# Shaping a minibinder against a Rieske domain protein

The target is a Rieske domain-containing protein from Gammaproteobacteria, possibly a single domain of it. Its site spans strands and loops, with exposed hydrophobic side chains bordered by acidic ones.

Target sequence: MSHILCKTSDIEDPGSKGFELKIKRKMQSIFVVHKDREFFAYYNDCPHTGATLEWQEDQFLDLDKALIQCATHDALFIINSGECIAGPCVGEALTSLPLSVIDDTLHLDI

Starting minibinder, 83 residues: SNYSMREVLEEAAELTRRYGKELYRAAKHAQRRGEDLEEGFFNAAMAIANMFLKRHGIRLSEREMRRVERVIRREARRVLRRM

Backbone model:
Amino acid sequence: MSHILCKTSDIEDPGSKGFELKIKRKMQSIFVVHKDREFFAYYNDCPHTGATLEWQEDQFLDLDKALIQCATHDALFIINSGECIAGPCVGEALTSLPLSVIDDTLHLDI
Amino acid sequence: SNYSMREVLEEAAELTRRYGKELYRAAKHAQRRGEDLEEGFFNAAMAIANMFLKRHGIRLSEREMRRVERVIRREARRVLRRM
């Protein structure tokens, strides 16, 4: 089963957007990052504390929009892999989610 | 697939170059908190290299790891000079 998220144009490049979805009968928080014409989805669940990552609605990137940043303890993650490269959870990673683009629409394929 | 030590060292250097902009941003973030820029860059590059090793099930001796560290530190200096 897939979930329709948004139009590709709804997320700036670079940019990010959060979503609340019912997945397998349970409400889940996820986010999508758009960078260099690619899209990456992750659970909105910081490996360090389990806290949500965004510092404001839809704001999952650092100020330079080069890295994913967790607002709680400033863990920094590589956008295309979710790997933590700085902060308290180095050696851990965000949990990625499968995406596809069909007719300029983003789909979460779970 | 098996990685020779030469291949591990080459990949560590390549990952440092490939993610140079991201590593620099992480280093600047660390610098704003009072850490040395080169050390912040090196630490972030080591994180990427360690994830590569973990993903491929590569276990290195302490001596082999010191070789990886030296390669990454040398490459980090080269990348930072271009920034």
């Amino acid at each position: 089963m897939s979930h329709i998220l948004c139009k590709t144009s709804d997320i700036e490049d670079p940019g990010s957007k959060g979503f609340e979805l019912k997945i397998k009968r349970k409400m889940q928080s996820i986010f999508v990052v758009h960078k260099d014409r690619e899209f990456f989805a992750y659970y909105n669940d910081c490996p360090h504390t389990g806290a949500t990552l965004e510092w404001q609605e839809d704001q999952f990137l650092d100020l330079d929009k080069a890295l994913i940043q967790c607002a709680t303890h400033d863990a920094l993650f590589i956008i295309n892999s979710g790997e933590c490269i700085a902060g308290p959870c180095v050696g851990e990673a965000l949990t990625s989610l499968p995406l596809s683009v069909i007719d300029d629409t983003l789909h979460l394929d779970i | 697939s098996n990685y020779s030590m030469r291949e591990v060292l080459e990949e560590a250097a390549e990952l440092t170059r490939r993610y140079g902009k991201e590593l620099y941003r992480a280093a600047k973030h660390a610098q704003r908190r009072g850490e040395d820029l080169e050390e912040g860059f090196f630490n972030a590059a080591m994180a990427i290299a360690n994830m590569f090793l973990k993903r491929h099930g590569i276990r290195l001796s302490e001596r082999e790891m010191r070789r990886v560290e030296r390669v990454i530190r040398r490459e980090a200096r080269r990348v930072l000079r271009r920034m």

All structures and binding outcomes here are computed predictions, not measurements.

The binder's first helix lies across target L67, L76 and I78, its second reaches target E83 and G91, and both meet target I85. Each candidate mutates the incumbent, the best design so far, and is compared with it.

## The first helix and the binder's loops

Problem: Binder E22 rests against target L67 and I78. Is E22->Y predicted to be favourable for binding?

Solution: No, it is strongly unfavourable, and the starting design stays. The candidate cannot be placed confidently on the target. A rigid aromatic ring may not fit where the flexible glutamate lies.

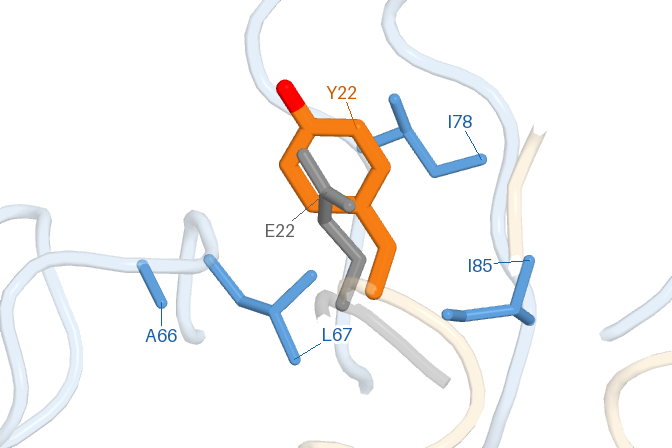
E22->Y near target A66, L67, I78 and I85, with the old side chain gray, the new one orange and target residues blue. Throughout, dashed lines are the polar contacts of just the one model drawn; the text counts only contacts that most of the models share.

Problem: Binder L15, in the first helix, has no steady target contact. How should L15->R rank against the incumbent in predicted binding?

Solution: About level, so it is not kept. The arginine forms a salt bridge with target E83. Binder L23, A47 and M51 gain contacts, while I48 loses target I85. These changes may offset one another.

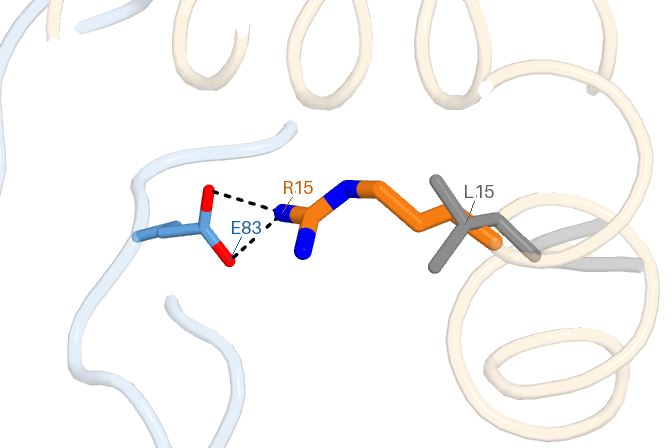
L15->R beside target E83.

Problem: Binder Y3 and E35 sit in loops, neither steadily touching the target. Does the candidate with Y3->F and E35->R lose predicted affinity?

Solution: Yes, a great deal, and it is discarded. Neither new residue engages the target, so the contacts do not explain the loss.

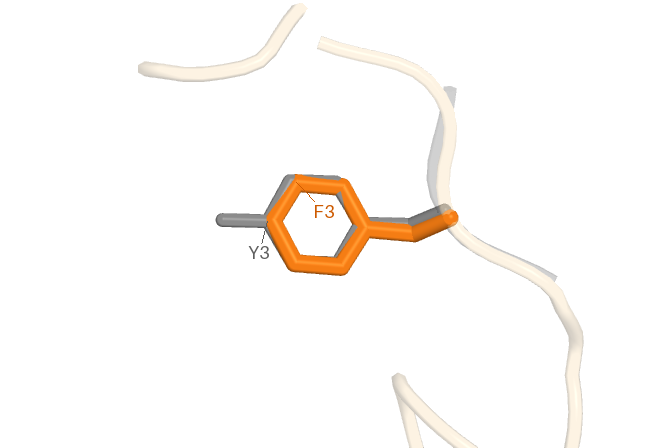
Y3->F, with no target residue close enough to draw.

## The acidic loop and the hydrophobic centre

Problem: Binder R25 lies against target D64 and A66, forming a salt bridge with D64, while binder A47 touches target I85. Are R25->A and A47->G together favourable for modelled binding?

Solution: No, they are unfavourable, and the incumbent stands. A25 meets target L67, and G47 has no steady partner. Binder I48 gains target I78, but E22 loses it, and binder A44 loses target I85. Glycine may weaken both the packing and the second helix, though its effect is not isolated.

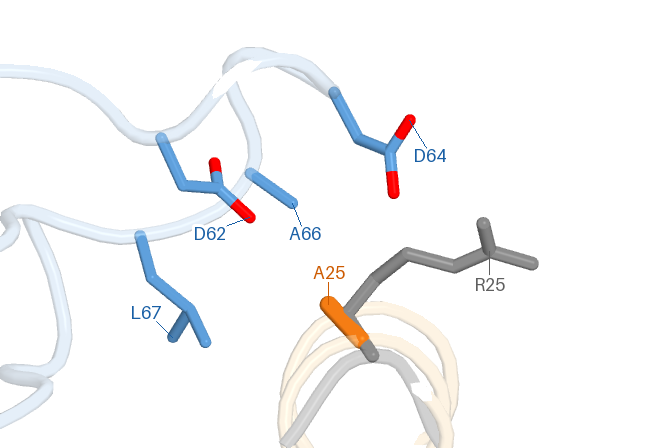
R25->A among target D62, D64, A66 and L67.

Problem: Binder A26 and A44 touch target I85 from different helices. Where should A26->V with A44->V rank in predicted binding?

Solution: Far below the incumbent, which stays. No reliable bound arrangement emerges. Branched valines probably need more room than exists between the helices and the target isoleucine.

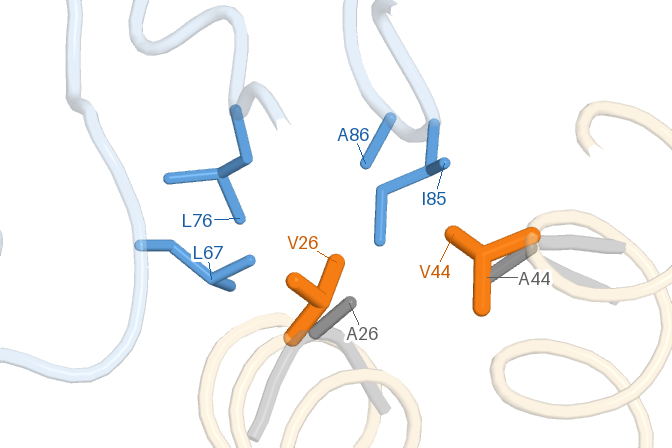
A26->V and A44->V laid onto the incumbent's pose, with target L67, L76, I85 and A86.

Problem: Binder R25 contacts target D64 and A66, and N43, in the second helix, only grazes target I85. Does combining R25->A with N43->D cost predicted affinity?

Solution: No, it gains, and this candidate becomes the incumbent. A25 touches target L67, D43 has no steady contact, and binder K28 takes over the salt bridge to target D64. That replacement may let the binder sit against the leucine without giving up a charge pair. Since R25->A also appears in a losing pair, its partner mutation seems to matter, and neither earns the credit alone.

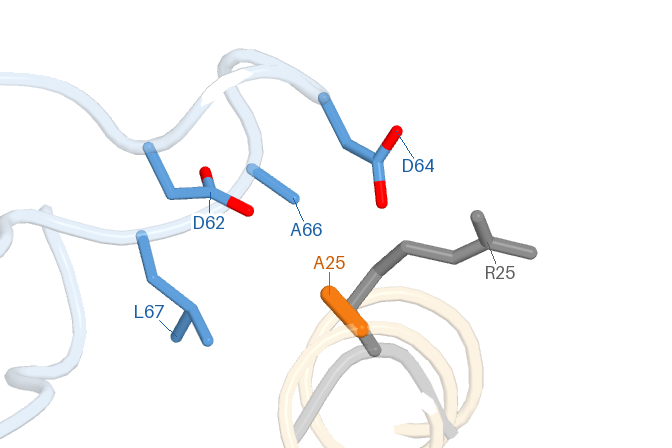
R25->A with target D62, D64, A66 and L67.

Problem: Binder A44 sets its methyl group against target I85. Is A44->F expected to favour binding?

Solution: No, it is highly unfavourable and is dropped. The ring touches target I85 and A86, but its bulk probably disturbs the close approach of the helices. Reaching more of the target need not mean fitting it better.

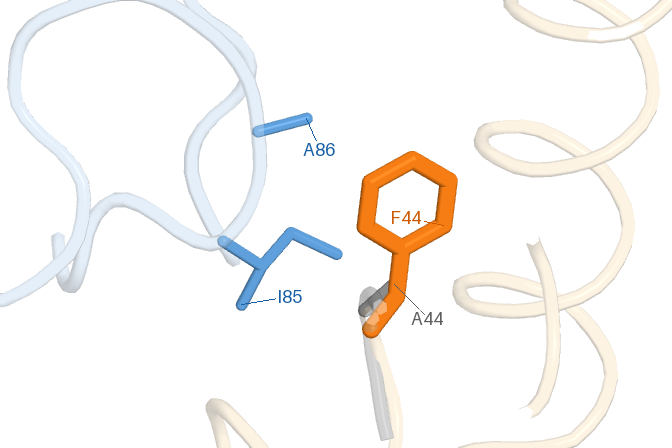
A44->F beside target I85 and A86.

Problem: Binder R33, in the first helix, brushes target D74, and I48, in the second, contacts target I85. How should R33->Y with I48->F rank in computed binding?

Solution: Far below the incumbent, so neither is kept. Y33 hydrogen-bonds to target D74, and F48 spans target I78 and I85. Among other shifts, binder E22 gains a salt bridge to target K35, but binder H29 loses target D62 and binder A44 loses target I85. The lost contacts may matter more than the new ones.

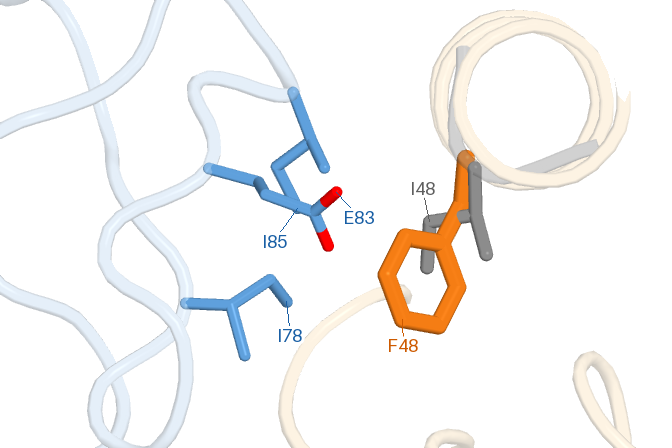
I48->F near target I78, E83 and I85.

Problem: Binder I48 leans on target I85. Does I48->F alone lose predicted affinity?

Solution: Yes, though less than the pair, and it too is dropped. F48 again reaches target I78 and I85, while binder H29 loses its packing against target D62. The ring may nudge the binder out of position. The milder loss suggests that R33->Y adds its own cost in the pair.

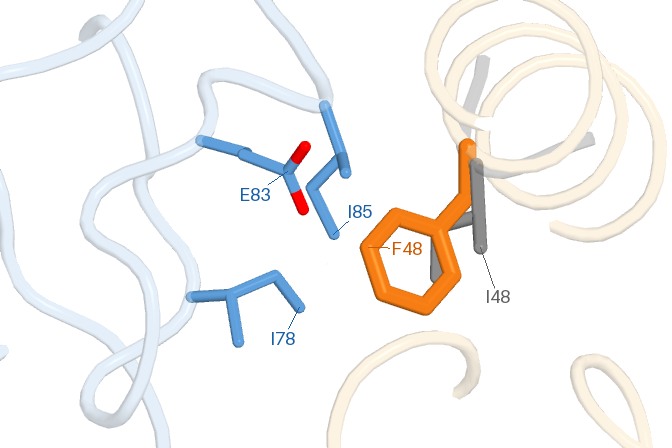
I48->F alone, with target I78, E83 and I85.

Problem: Binder H29, in the first helix, hydrogen-bonds to target D62 and lies against D62 and L76, while binder I48 meets target I85. Are H29->Y and I48->L predicted to be favourable together?

Solution: They are neutral, and the incumbent remains. Y29 keeps target L76 and hydrogen-bonds to target Q69 instead, and L48 touches target I78 and I85. Exchanging one hydrogen bond and one aliphatic group for others may change little, although opposing effects could also cancel.

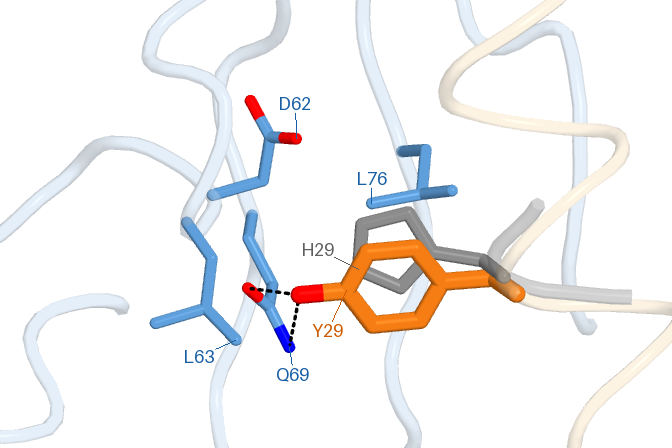
H29->Y among target D62, L63, Q69 and L76.

## The centre and its polar borders

Problem: Binder A26 touches target I85, and R55, in the second helix, forms a salt bridge with target E83. Where should A26->L with R55->L rank in modelled binding?

Solution: Far below the incumbent, and both are discarded. The prediction yields no trustworthy placement. Crowding at binder position 26 is a plausible cause, as with the valines, but the pair does not isolate it.

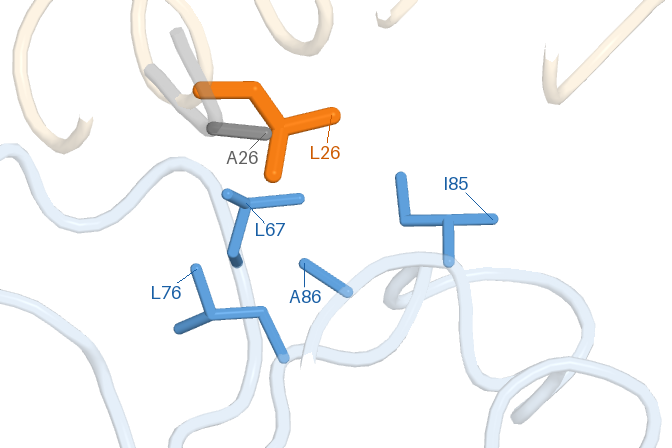
A26->L near target L67, L76, I85 and A86.

Problem: Binder R55 pairs its charge with target E83. Does R55->M lose predicted affinity?

Solution: No, it gains, and the mutation joins the incumbent. M55 only skims target E83. Binder A47 now reaches target V90, I48 reaches target I78 as binder E22 leaves it, and binder K54 hydrogen-bonds to the backbone of target G91. Exposed salt bridges are often worth little, and releasing this one may let the second helix settle more snugly.

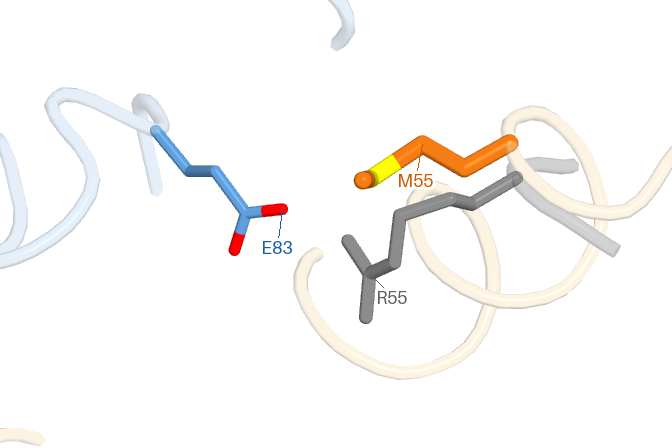
R55->M beside target E83.

Problem: Binder Y19, in the first helix, covers target I78. Is Y19->R a favourable mutation for predicted binding?

Solution: No, it is unfavourable, and tyrosine stays. R19 keeps target I78 and hydrogen-bonds to target N80, while binder E22 regains target I78. An aromatic face probably shields this hydrophobic residue better than a flexible, charged chain does.

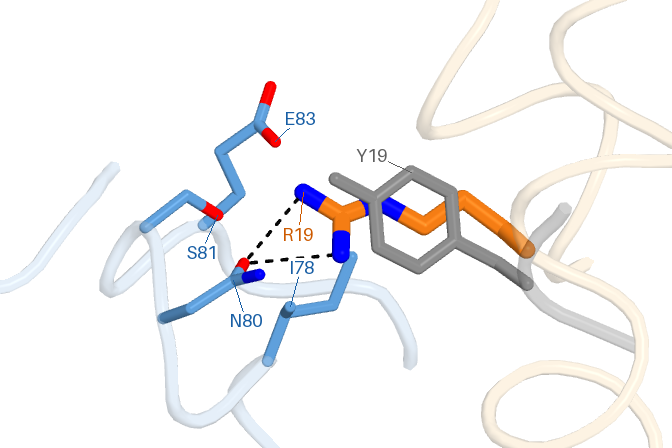
Y19->R with target I78, N80, S81 and E83.

Problem: Binder H29 touches target L76 and hydrogen-bonds to target D62. How should H29->F rank in expected binding?

Solution: Below the incumbent, which keeps histidine. F29 contacts target Q69, D74 and L76, and binder R33 gains a salt bridge to target D74. The phenyl ring cannot form the hydrogen bond that histidine, or tyrosine in the neutral pair, provides, which may explain the loss.

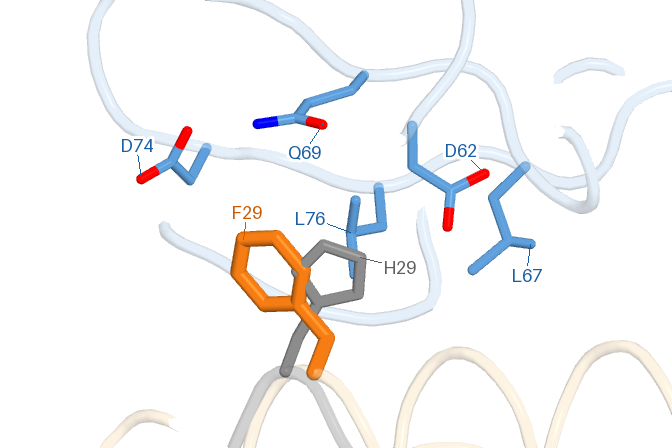
H29->F among target D62, L67, Q69, D74 and L76.

Problem: Binder M51, in the second helix, lies against target E83 and G91. Does M51->Y give up predicted affinity?

Solution: No, it gains, and the mutation is carried forward. Y51 keeps both partners and extends to target E92 and A93. The broad ring likely covers this loop more fully, at an edge with room for it.

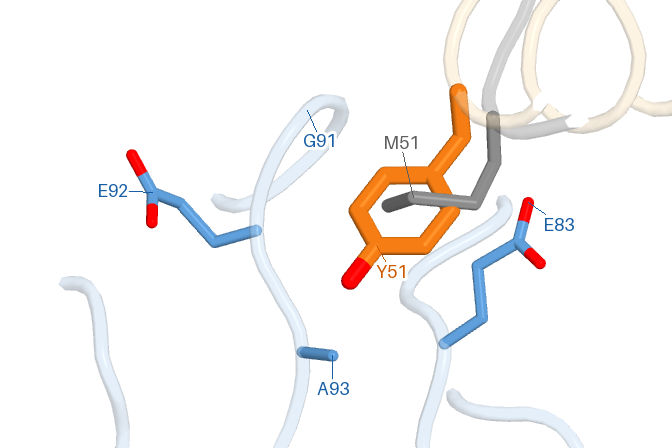
M51->Y with target E83, G91, E92 and A93.

Problem: Binder A26 and A44 still flank target I85. Are A26->W and A44->I computed to favour binding?

Solution: No, they are strongly unfavourable, and both alanines stay. The candidate finds no convincing position on the target. As with the other enlargements here, the side chains probably fill space that target I85 needs.

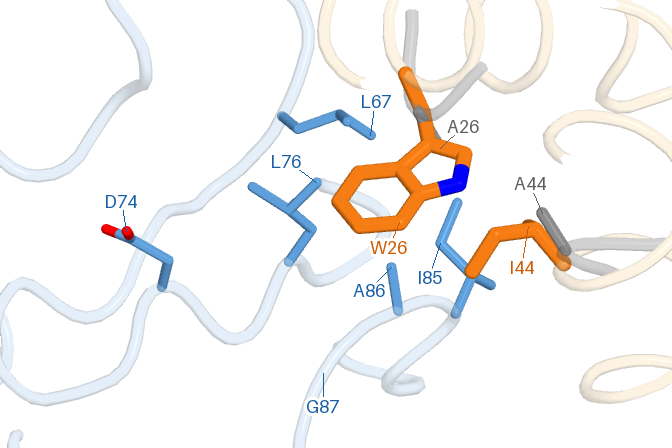
A26->W and A44->I laid onto the incumbent's pose, with target L67, D74, L76, I85, A86 and G87.

Problem: In the first helix, binder R32 now forms a salt bridge with target D64, while binder R33 has no steady partner. Does R32->L with R33->S lose predicted affinity?

Solution: Yes, by a wide margin, and the incumbent holds. Neither new residue keeps a steady target contact. Losing the salt bridge, along with positive charge near an acidic surface, is a likely reason, though the mutations' shares cannot be separated.

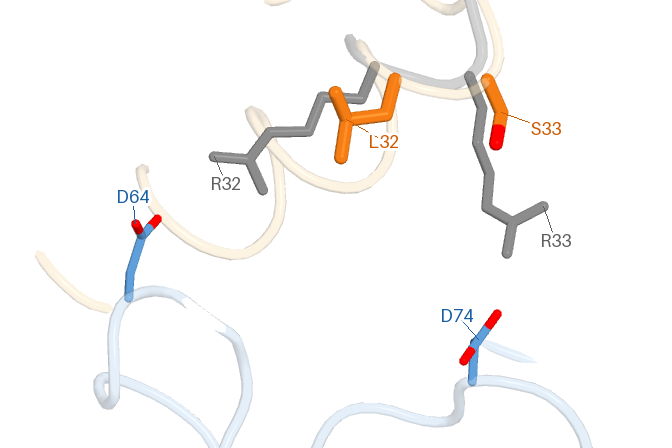
R32->L and R33->S near target D64 and D74.

## The whole interface

The best design carries R25->A, N43->D, M51->Y and R55->M. It ranks far above the start in predicted binding, and its interface is modelled with confidence.

Final sequence: SNYSMREVLEEAAELTRRYGKELYAAAKHAQRRGEDLEEGFFDAAMAIANYFLKMHGIRLSEREMRRVERVIRREARRVLRRM

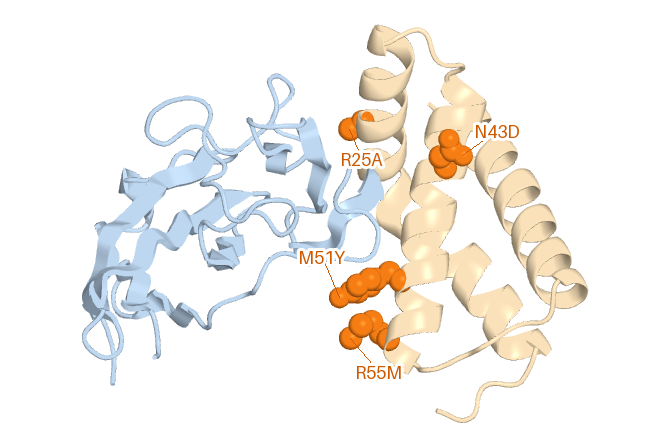
The final complex, with the target pale blue, the binder pale orange and the side chains that differ from the start as orange spheres.

The predictions favour a close fit around target I85, made by small alanines at binder positions 26, 44 and 47 and an aliphatic side chain at 48. Nearby, binder E22 and A25 rest against target L67. Aromatic rings suit the margins, with binder Y19 over target I78 and binder Y51 along target E83 and the G91 to A93 loop.

At the acidic loop, they favour a hydrogen-bonding ring at binder position 29, where histidine meets target D62, and positive charge near target D64, supplied by binder R32. On the other side, methionine at binder position 55 is preferred to a salt-bridging arginine, with binder K54 holding the backbone of target G91.

The predictions argue against phenylalanine at binder positions 29, 44 and 48, tyrosine at 22 and arginine at 19. On the evidence of paired mutations, they also discourage glycine at 47, removing the arginines at 32 and 33, and enlarging the alanines at 26 and 44 that flank target I85.